The target is an HTH domain-containing protein from Enterococcus.

Target sequence: MNQRQQSLIYQLSENNNYITTKKLAEHFHVSERTIHSDLNTIETWLRDKHLPLMFERKKGTGILLNGLPHEREQLKRALNEETQTEMDKKQLRQLLIFHLLVAKDGFSLEELSEKLYVGKRTIRKELTELQSFFEYHHLQLVSKTKLGTFLKGDEQEKKTVAC

Starting nanobody, numbered sequentially along its chain: QVQLVETGGGLVQTGGSLRLSCKASGRKFRIFAIGWFRQAPGKERDFVAKIDWVSGATTYADSVKGRFTISRDNASNMVYLLMNNLKPEDTAVYYCAAATSLNFDPGNPGDYDYWGQGTQVTVSS

Structure prediction before any mutation:
Amino acid sequence: MNQRQQSLIYQLSENNNYITTKKLAEHFHVSERTIHSDLNTIETWLRDKHLPLMFERKKGTGILLNGLPHEREQLKRALNEETQTEMDKKQLRQLLIFHLLVAKDGFSLEELSEKLYVGKRTIRKELTELQSFFEYHHLQLVSKTKLGTFLKGDEQEKKTVAC
Amino acid sequence: QVQLVETGGGLVQTGGSLRLSCKASGRKFRIFAIGWFRQAPGKERDFVAKIDWVSGATTYADSVKGRFTISRDNASNMVYLLMNNLKPEDTAVYYCAAATSLNFDPGNPGDYDYWGQGTQVTVSS
Repeated sequence: MNQRQQSLIYQLSENNNYITTKKLAEHFHVSERTIHSDLNTIETWLRDKHLPLMFERKKGTGILLNGLPHEREQLKRALNEETQTEMDKKQLRQLLIFHLLVAKDGFSLEELSEKLYVGKRTIRKELTELQSFFEYHHLQLVSKTKLGTFLKGDEQEKKTVAC
Repeated sequence: QVQLVETGGGLVQTGGSLRLSCKASGRKFRIFAIGWFRQAPGKERDFVAKIDWVSGATTYADSVKGRFTISRDNASNMVYLLMNNLKPEDTAVYYCAAATSLNFDPGNPGDYDYWGQGTQVTVSS
């Protein structure tokens, strides 16, 4: 899903009343046809995530996202995971590289999670993906239990990845 | 949820320019719009400008139209307020704020759910 579609499903999840596609189109500055296409993409995403929420469409009244309160919370959790892994990946990668280059003692996953407002699992996944990038630059990503993660290698190669 | 941090405040002479920055972090999918407000000593918070997070649509207070420009950088999750032709009456603490509902009044501070700490802008004669 793109940013508009993520915002759209979030706004509908917070709304307990019908809202027209015309009003949604006005709020998002797109055509009603674009809103209809977005809703179709969202319905596919809901099915793929096994979320039991469904759009109820009432002509002349608008659209409502039907779901129990706990199902709406499951949706928000799934959306948070989607946006963290897709939307923040480039920024998280850059922040991780920056912190690894400037810290002499490294950072624990707990410290990075608190500082960056990102789950430890997501940080671990990104560090694993960064390992091949660092190896290409002749740098070693070293993780020590309870002491943290740091870069080992030549200072010239560290300057290369800083750019 | 959503954290907002302002930077770029300072002292500037009348007729000068300044650019404020607002960095959004946390659950950014909750953000529908970012607004800038300002508060002079002893006064209420006044609306300055807003930008919709996704669409980029802008609204300005009449007092700043033509002098201030709000913009957004999608890649960095930054919102900027470029302030040109600054006047002593622009002196205030400037706040960025996030509205999370599409049913918000841009000019009403009460419709914004998250606020930054503020940055001081001082315009000298």

All structures and binding outcomes described here are computed predictions, not measurements.

## Step 1: V54A and T100F

The binder's V54, in CDR2, rests against target Q3 and R4, while its T100, in CDR3, makes a backbone hydrogen bond to target Q11. What happens when V54A shrinks one side chain and T100F enlarges the other?

Prediction: The variant ranks far worse, so the starting design remains the parent, the best design so far. No reliable binding pose emerges. Alanine may give up useful contact, or phenylalanine may crowd the backbone bond, but the pair does not separate these effects.

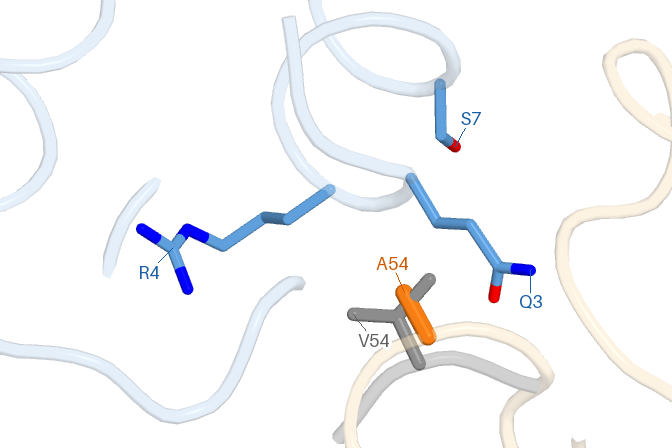
V54A beside target Q3, R4 and S7, with the old side chain gray, the new one orange and target residues blue. Dashes in these pictures mark polar contacts in a single prediction; the text goes by what most predictions agree on, which may be fewer bonds.

## Step 2: F32I and L102I

In CDR1, the binder's F32 touches target Q11, H27 and F28. In CDR3, L102 touches target Q11, I19 and H27, with backbone hydrogen bonds to Q11 and H27. How do F32I and L102I fare, given that both positions stay hydrophobic?

Prediction: This is a large predicted loss, and the parent stays. The binder cannot be placed with confidence. Isoleucine lacks a flat ring and branches next to the backbone, so shape probably matters at one or both positions.

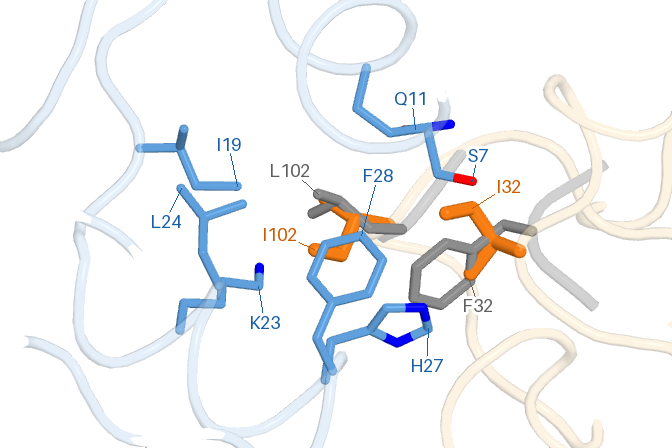
F32I and L102I near target Q11, I19, L24, H27 and F28.

## Step 3: R30Y and S55D

The binder's R30, in CDR1, lies against target Y10 and hydrogen-bonds to it. Its S55, in CDR2, does the same with target H29. What follows from R30Y and S55D?

Prediction: The pair ranks far worse and is dropped. There is no dependable pose to inspect. Both substitutions make the binder more negative and could disturb a hydrogen bond, so either might be responsible.

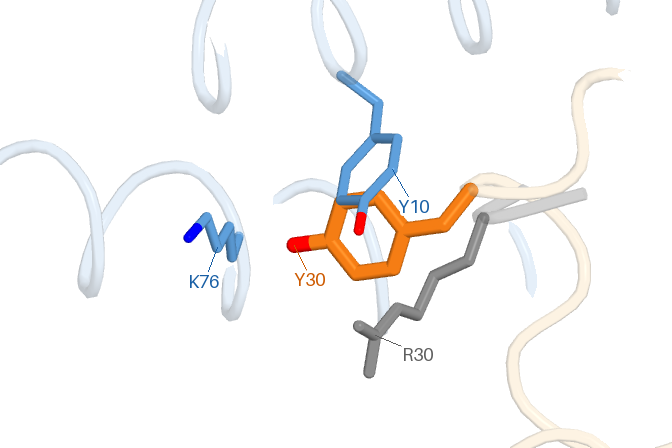
R30Y near target Y10 and K76, with the variant laid onto the parent's pose.

## Step 4: S55K and S101V

S55K puts a long, positive side chain where the binder's serine hydrogen-bonds to target H29. S101V adds a branched hydrophobe at a CDR3 position that only grazes target Q11. How does this pair rank?

Prediction: It ranks far worse than the parent, which is kept, and the pose is uncertain. Both charges at position 55 have now accompanied a loss. That may reflect a preference for a small, neutral residue, though neither charge is tested alone.

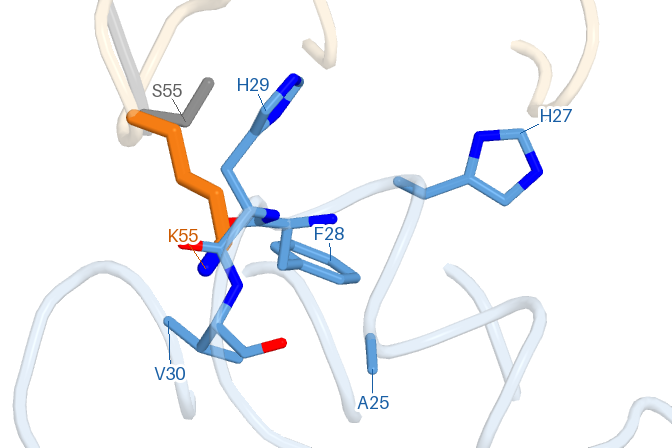
S55K near target H27, F28 and H29, with the variant laid onto the parent's pose.

## Step 5: F32L and S101A

F32L replaces the binder ring that meets target Q11, H27 and F28, and S101A removes a hydroxyl from a residue that brushes target Q11. What does this trimming do?

Prediction: A large predicted loss leaves the parent in place. No convincing complex forms in the model. Together with step 2, this suggests that target H27 and F28 favor an aromatic neighbor, although position 32 changes alongside another residue each time.

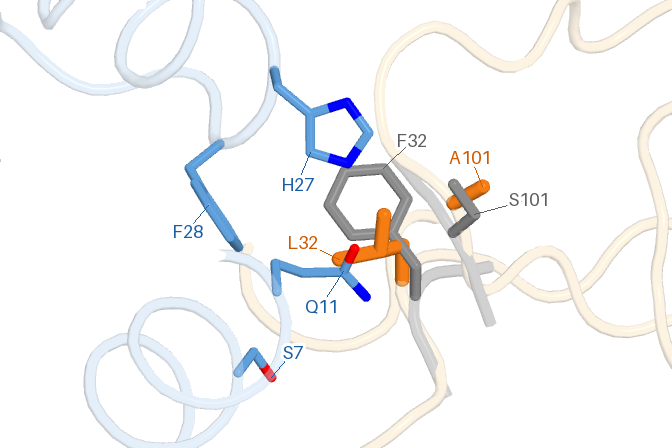
F32L and S101A near target S7, Q11, H27 and F28.

## Step 6: F29Y

The binder's F29, in CDR1, sits among the helical target residues Y10, L79, N80 and T83. F29Y keeps the ring and adds a hydroxyl. What difference does that make?

Prediction: The variant ranks better and becomes the parent. Y29 keeps the same neighbors and adds a hydrogen bond to target N80. The pose shifts, and binder V54 loses contact with target Q3. Tyrosine probably suits this mixed surface because its ring covers the nonpolar part while its hydroxyl can reach a polar partner.

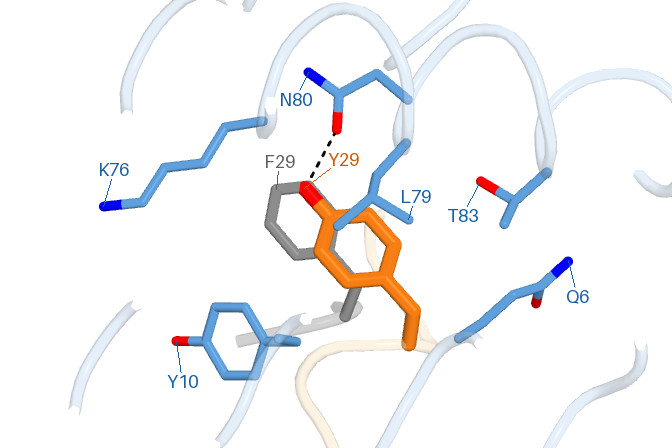
F29Y among target Y10, K76, L79, N80 and T83.

## Step 7: L102F and N103Y

In this parent, binder L102 touches target Q11 and H27 and makes backbone hydrogen bonds to both, while binder N103 scarcely reaches H27. What happens when L102F and N103Y put adjacent rings into CDR3?

Prediction: The result is a predicted gain, and both substitutions carry forward. F102 loses the backbone bond to H27 but keeps the one to Q11, and it contacts target Q11, I19, L24, H27 and F28. Y103 settles against H27. Fuller coverage of this largely hydrophobic patch is the likely reason, though neither substitution can be credited alone.

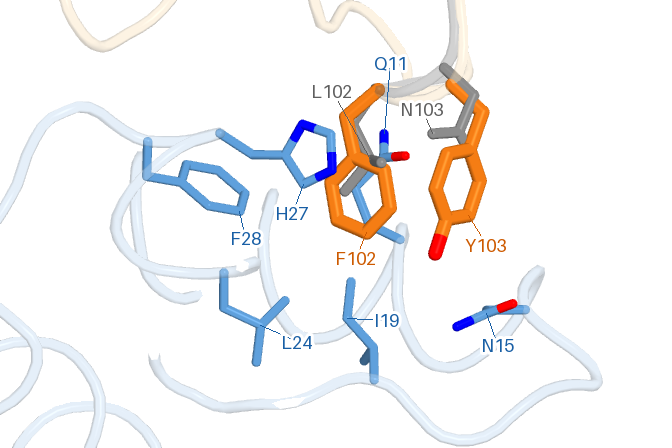
L102F and N103Y near target Q11, I19, L24, H27 and F28.

## Step 8: R30I

The binder's R30 still leans on target Y10 and hydrogen-bonds to it. How does the design respond to R30I, which offers a shorter, purely nonpolar side chain?

Prediction: It ranks far worse, and the parent keeps R30. With no trustworthy pose, contacts cannot explain the result. Losing the hydrogen bond or the positive charge may be costly in this particular sequence.

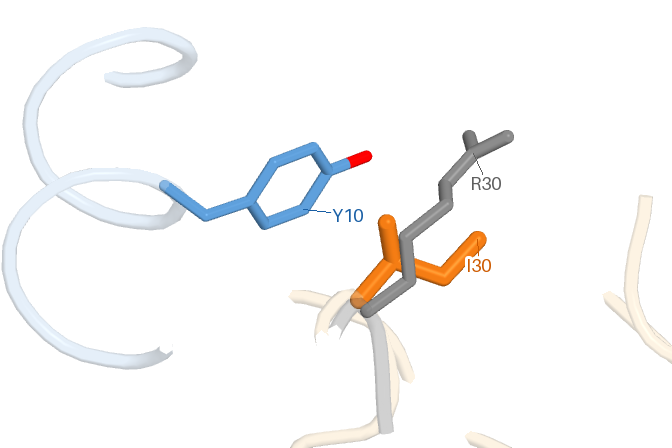
R30I beside target Y10.

## Step 9: D52M and F102Y

The binder's D52, in CDR2, makes only glancing contact with target H27 and H29. Its F102 covers target Q11, I19, L24, H27 and F28. What if D52M removes a charge while F102Y adds a hydroxyl?

Prediction: The predicted loss is large, and neither substitution is kept. The binder finds no reliable placement. Methionine could alter the CDR2 loop, or the hydroxyl could suit the hydrophobic patch poorly.

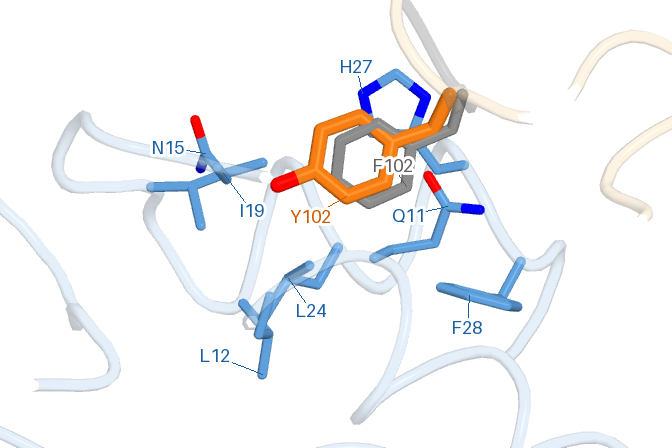
F102Y near target Q11, I19, L24, H27 and F28, with the variant laid onto the parent's pose.

## Step 10: F102Y

Now binder D52 stays, and only the ring facing target I19, L24 and F28 changes. What does F102Y do by itself?

Prediction: It too ranks far worse, leaving the parent unchanged. The pose is again unresolved. F102Y is therefore enough for a large loss, and the effect of D52M remains unknown. A hydroxyl here may have to shed water without finding a good partner.

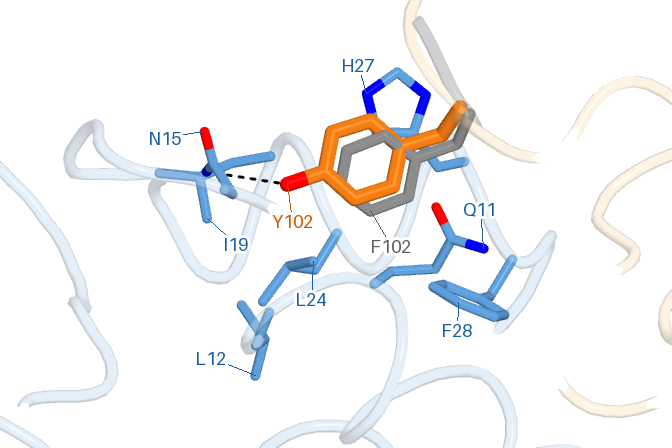
F102Y among target Q11, L12, I19, L24, H27 and F28.

## Step 11: Y29F and Y103H

Y29F removes the hydroxyl from the binder residue that hydrogen-bonds to target N80. Y103H puts a smaller, more polar ring where binder Y103 meets target H27. Where does this combination land?

Prediction: It ranks worse, so the parent retains both tyrosines. F29 keeps its neighbors but loses the N80 bond, and H103 trades contact with H27 for a hydrogen bond to target N15. Binder F32 gains contact with target Q11, while binder R27 leaves target N80. Step 6 suggests that the missing hydroxyl at position 29 contributes to the loss.

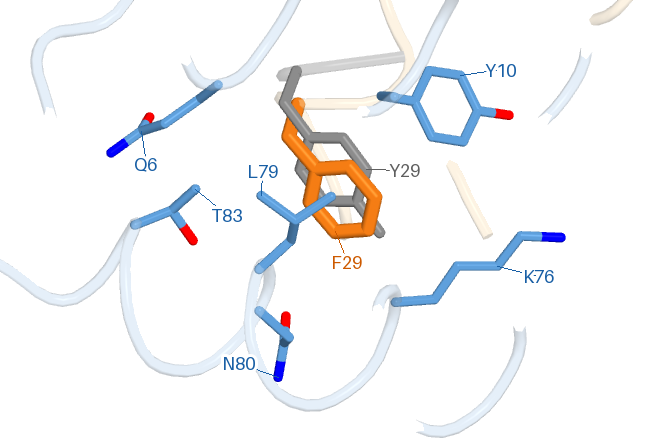
Y29F among target Y10, K76, L79, N80 and T83.

## Step 12: R30I and D113N

R30I again replaces the binder arginine that hydrogen-bonds to target Y10. With it comes D113N, at a CDR3 position with no lasting target contact. How do the two behave together?

Prediction: Together they rank better, and this variant becomes the parent. I30 rests on target Y10 without a hydrogen bond, N113 still makes no consistent contact, and binder Y29 gains a hydrogen bond to the backbone of target K76.

R30I alone is a large loss on the same parent in step 8, so D113N makes the difference when I30 is present. Direct contacts at position 113 do not explain why. Removing a negative charge along with a positive one preserves net charge, which may matter, or the loops may settle differently.

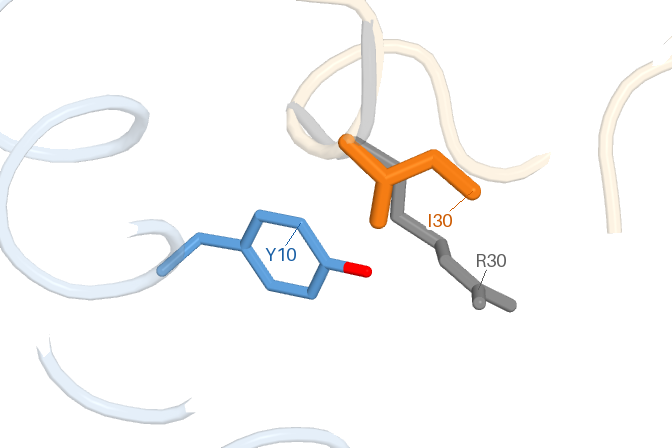
R30I beside target Y10, with the old binder laid onto the new pose.

## Step 13: R27V and F104Y

The binder's R27, in CDR1, lies against target N80, whereas its F104, in CDR3, has no persistent contact with the target. What comes of R27V and F104Y?

Prediction: A large predicted loss follows, and the parent stands. The model gives no assured pose. Valine may be too short to reach N80, or the added hydroxyl may disturb CDR3 from within.

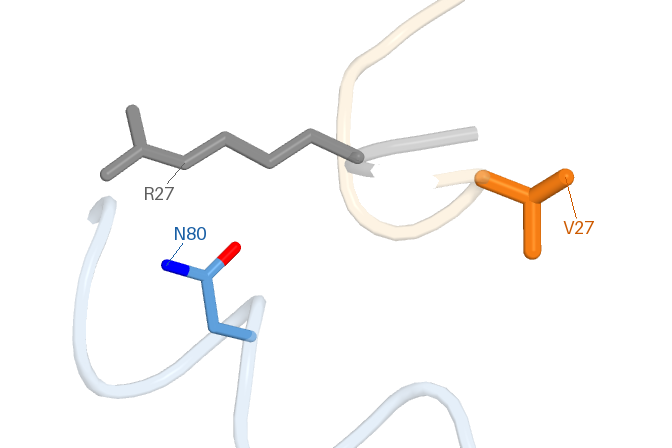
R27V near target N80, with the variant laid onto the parent's pose.

## Step 14: F102Y and Y103W

Binder F102 occupies the patch around target I19, L24 and F28, and binder Y103 touches target H27. What happens when F102Y and Y103W enlarge both side chains?

Prediction: The variant ranks worse and is set aside. Y102 keeps the contacts of F102, and W103 reaches target K23 as well as H27. Binder R27 gains contact and a hydrogen bond with target Y117, but binder Y29 loses its bond to the backbone of target K76. That loss, or the cost of burying a hydroxyl, may outweigh the added contacts.

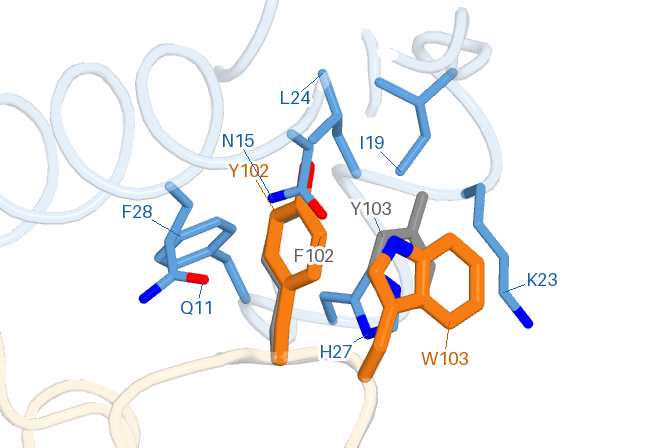
F102Y and Y103W near target Q11, I19, K23, L24, H27 and F28, with the old binder laid onto the new pose.

## Step 15: Y29F and T100V

Binder Y29 now hydrogen-bonds to target N80 and the K76 backbone, and binder T100 has its backbone bond to target Q11. Y29F and T100V each remove a hydroxyl with little change in size. What is the effect?

Prediction: The pair ranks far worse than the parent and is not kept. The pose shifts, neither F29 nor V100 holds a stable target contact, and binder R27 loses target N80. The Y29 bonds may help fix the binder's orientation, though T100V could also contribute.

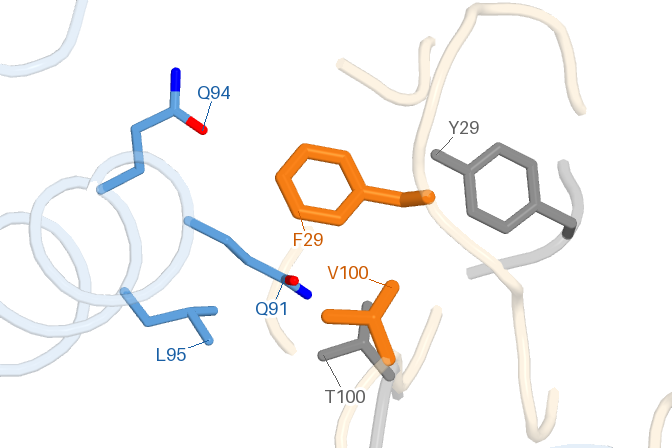
Y29F and T100V with target Q91, Q94 and L95, the old binder laid onto the new pose.

## Step 16: Y29F and V54G

Y29F again alters the binder residue bonded to target K76 and N80, while V54G removes the side chain touching target Q3 and R4. How does this pairing compare with the parent?

Prediction: It is a large predicted loss, so the parent continues. No pose is dependable. Every return to F29 has accompanied a loss, which fits a role for the hydroxyl, but glycine may also cost contact and loosen CDR2.

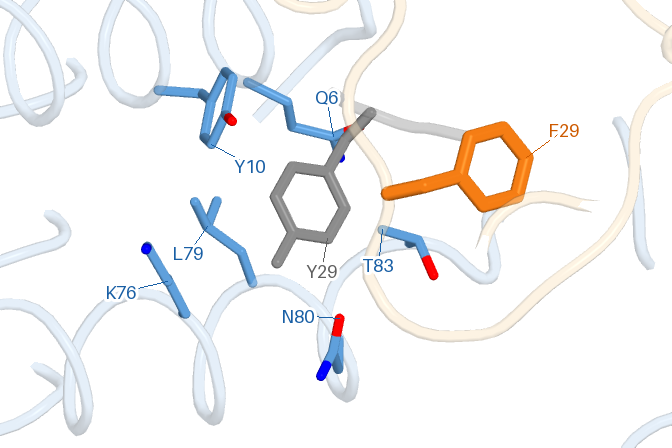
Y29F near target Y10, K76, L79, N80 and T83, with the variant laid onto the parent's pose.

## Step 17: R27V

The binder's R27 contacts target N80, a residue that also partners binder Y29. What does R27V do on its own?

Prediction: It ranks far worse, and the parent keeps arginine. The pose shifts, V27 has no sustained target contact, and Y29 loses its bond to the backbone of target K76. Arginine's reach or charge probably helps position CDR1. This substitution could account for step 13 without any effect from F104Y.

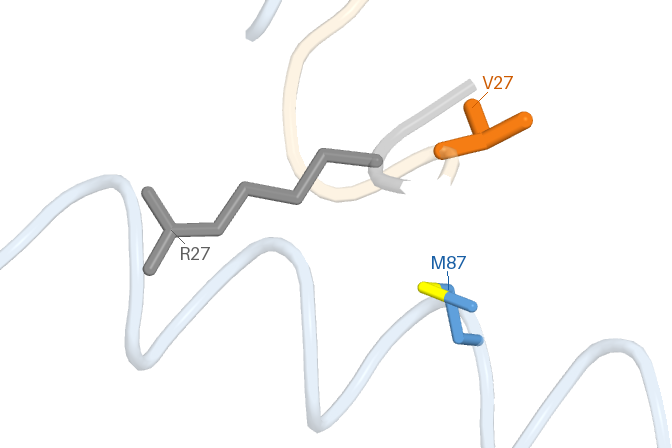
R27V with target M87, the old binder laid onto the new pose.

## Step 18: F102Y

Binder F102 still contacts target Q11, I19, L24, H27 and F28, with a backbone bond to Q11. How does F102Y alone fare in a parent carrying I30 and N113?

Prediction: It ranks worse, a smaller loss than in step 10, and the parent keeps F102. Y102 has the same neighbors and backbone bond, so the contacts do not explain the drop. The hydroxyl gains no hydrogen bond to the target, which fits the idea of an unpaid cost for shedding water.

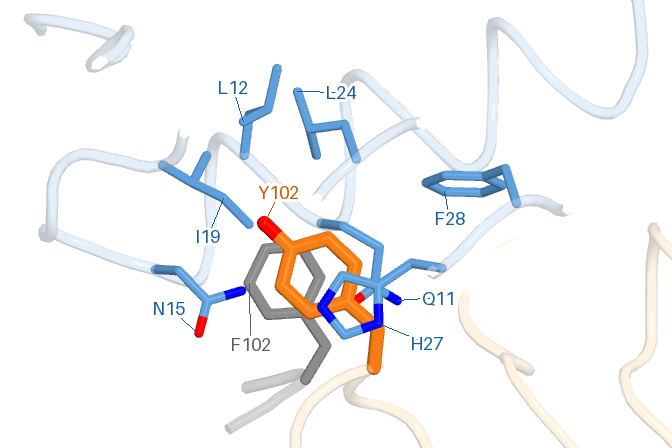
F102Y among target Q11, N15, I19, L24, H27 and F28.

## The final design

The best design is the one from step 12, carrying F29Y, R30I, L102F, N103Y and D113N. It ranks far better than the start, and its interface is predicted with confidence.

Final sequence: QVQLVETGGGLVQTGGSLRLSCKASGRKYIIFAIGWFRQAPGKERDFVAKIDWVSGATTYADSVKGRFTISRDNASNMVYLLMNNLKPEDTAVYYCAAATSFYFDPGNPGDYNYWGQGTQVTVSS

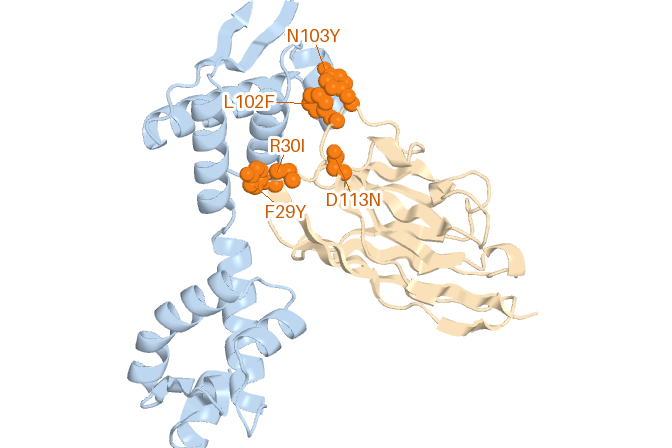
The whole final complex, with the target pale blue, the binder pale orange and the side chains that differ from the start as orange spheres.

## What does this target want from a binder?

The predictions favor aromatic anchors matched to their surroundings. At binder position 29 they favor tyrosine, which lies among target Y10, L79 and T83 and hydrogen-bonds to N80 and the K76 backbone. At position 102 they favor phenylalanine against target Q11, I19, L24, H27 and F28. The same hydroxyl thus brings a predicted gain where it finds polar partners and a predicted loss where it appears to find none.

Around these anchors, the favored binder keeps a long, positive R27 beside target N80, and backbone bonds from positions 100 and 102 to target Q11. Its I30 meets target Y10, but is favored only together with N113. Paired substitutions give more tentative support to binder F32 against target H27 and F28, binder Y103 against H27, binder V54 against target Q3 and R4, and a small, neutral residue at binder position 55 beside target H29.

The predictions argue most clearly against tyrosine at 102, valine at 27, removal of the hydroxyl at 29, and R30I on its own. With less certainty, they also discourage aliphatic replacements at 32, smaller residues at 54, charges at 55 and hydrophobic replacements for the binder's T100.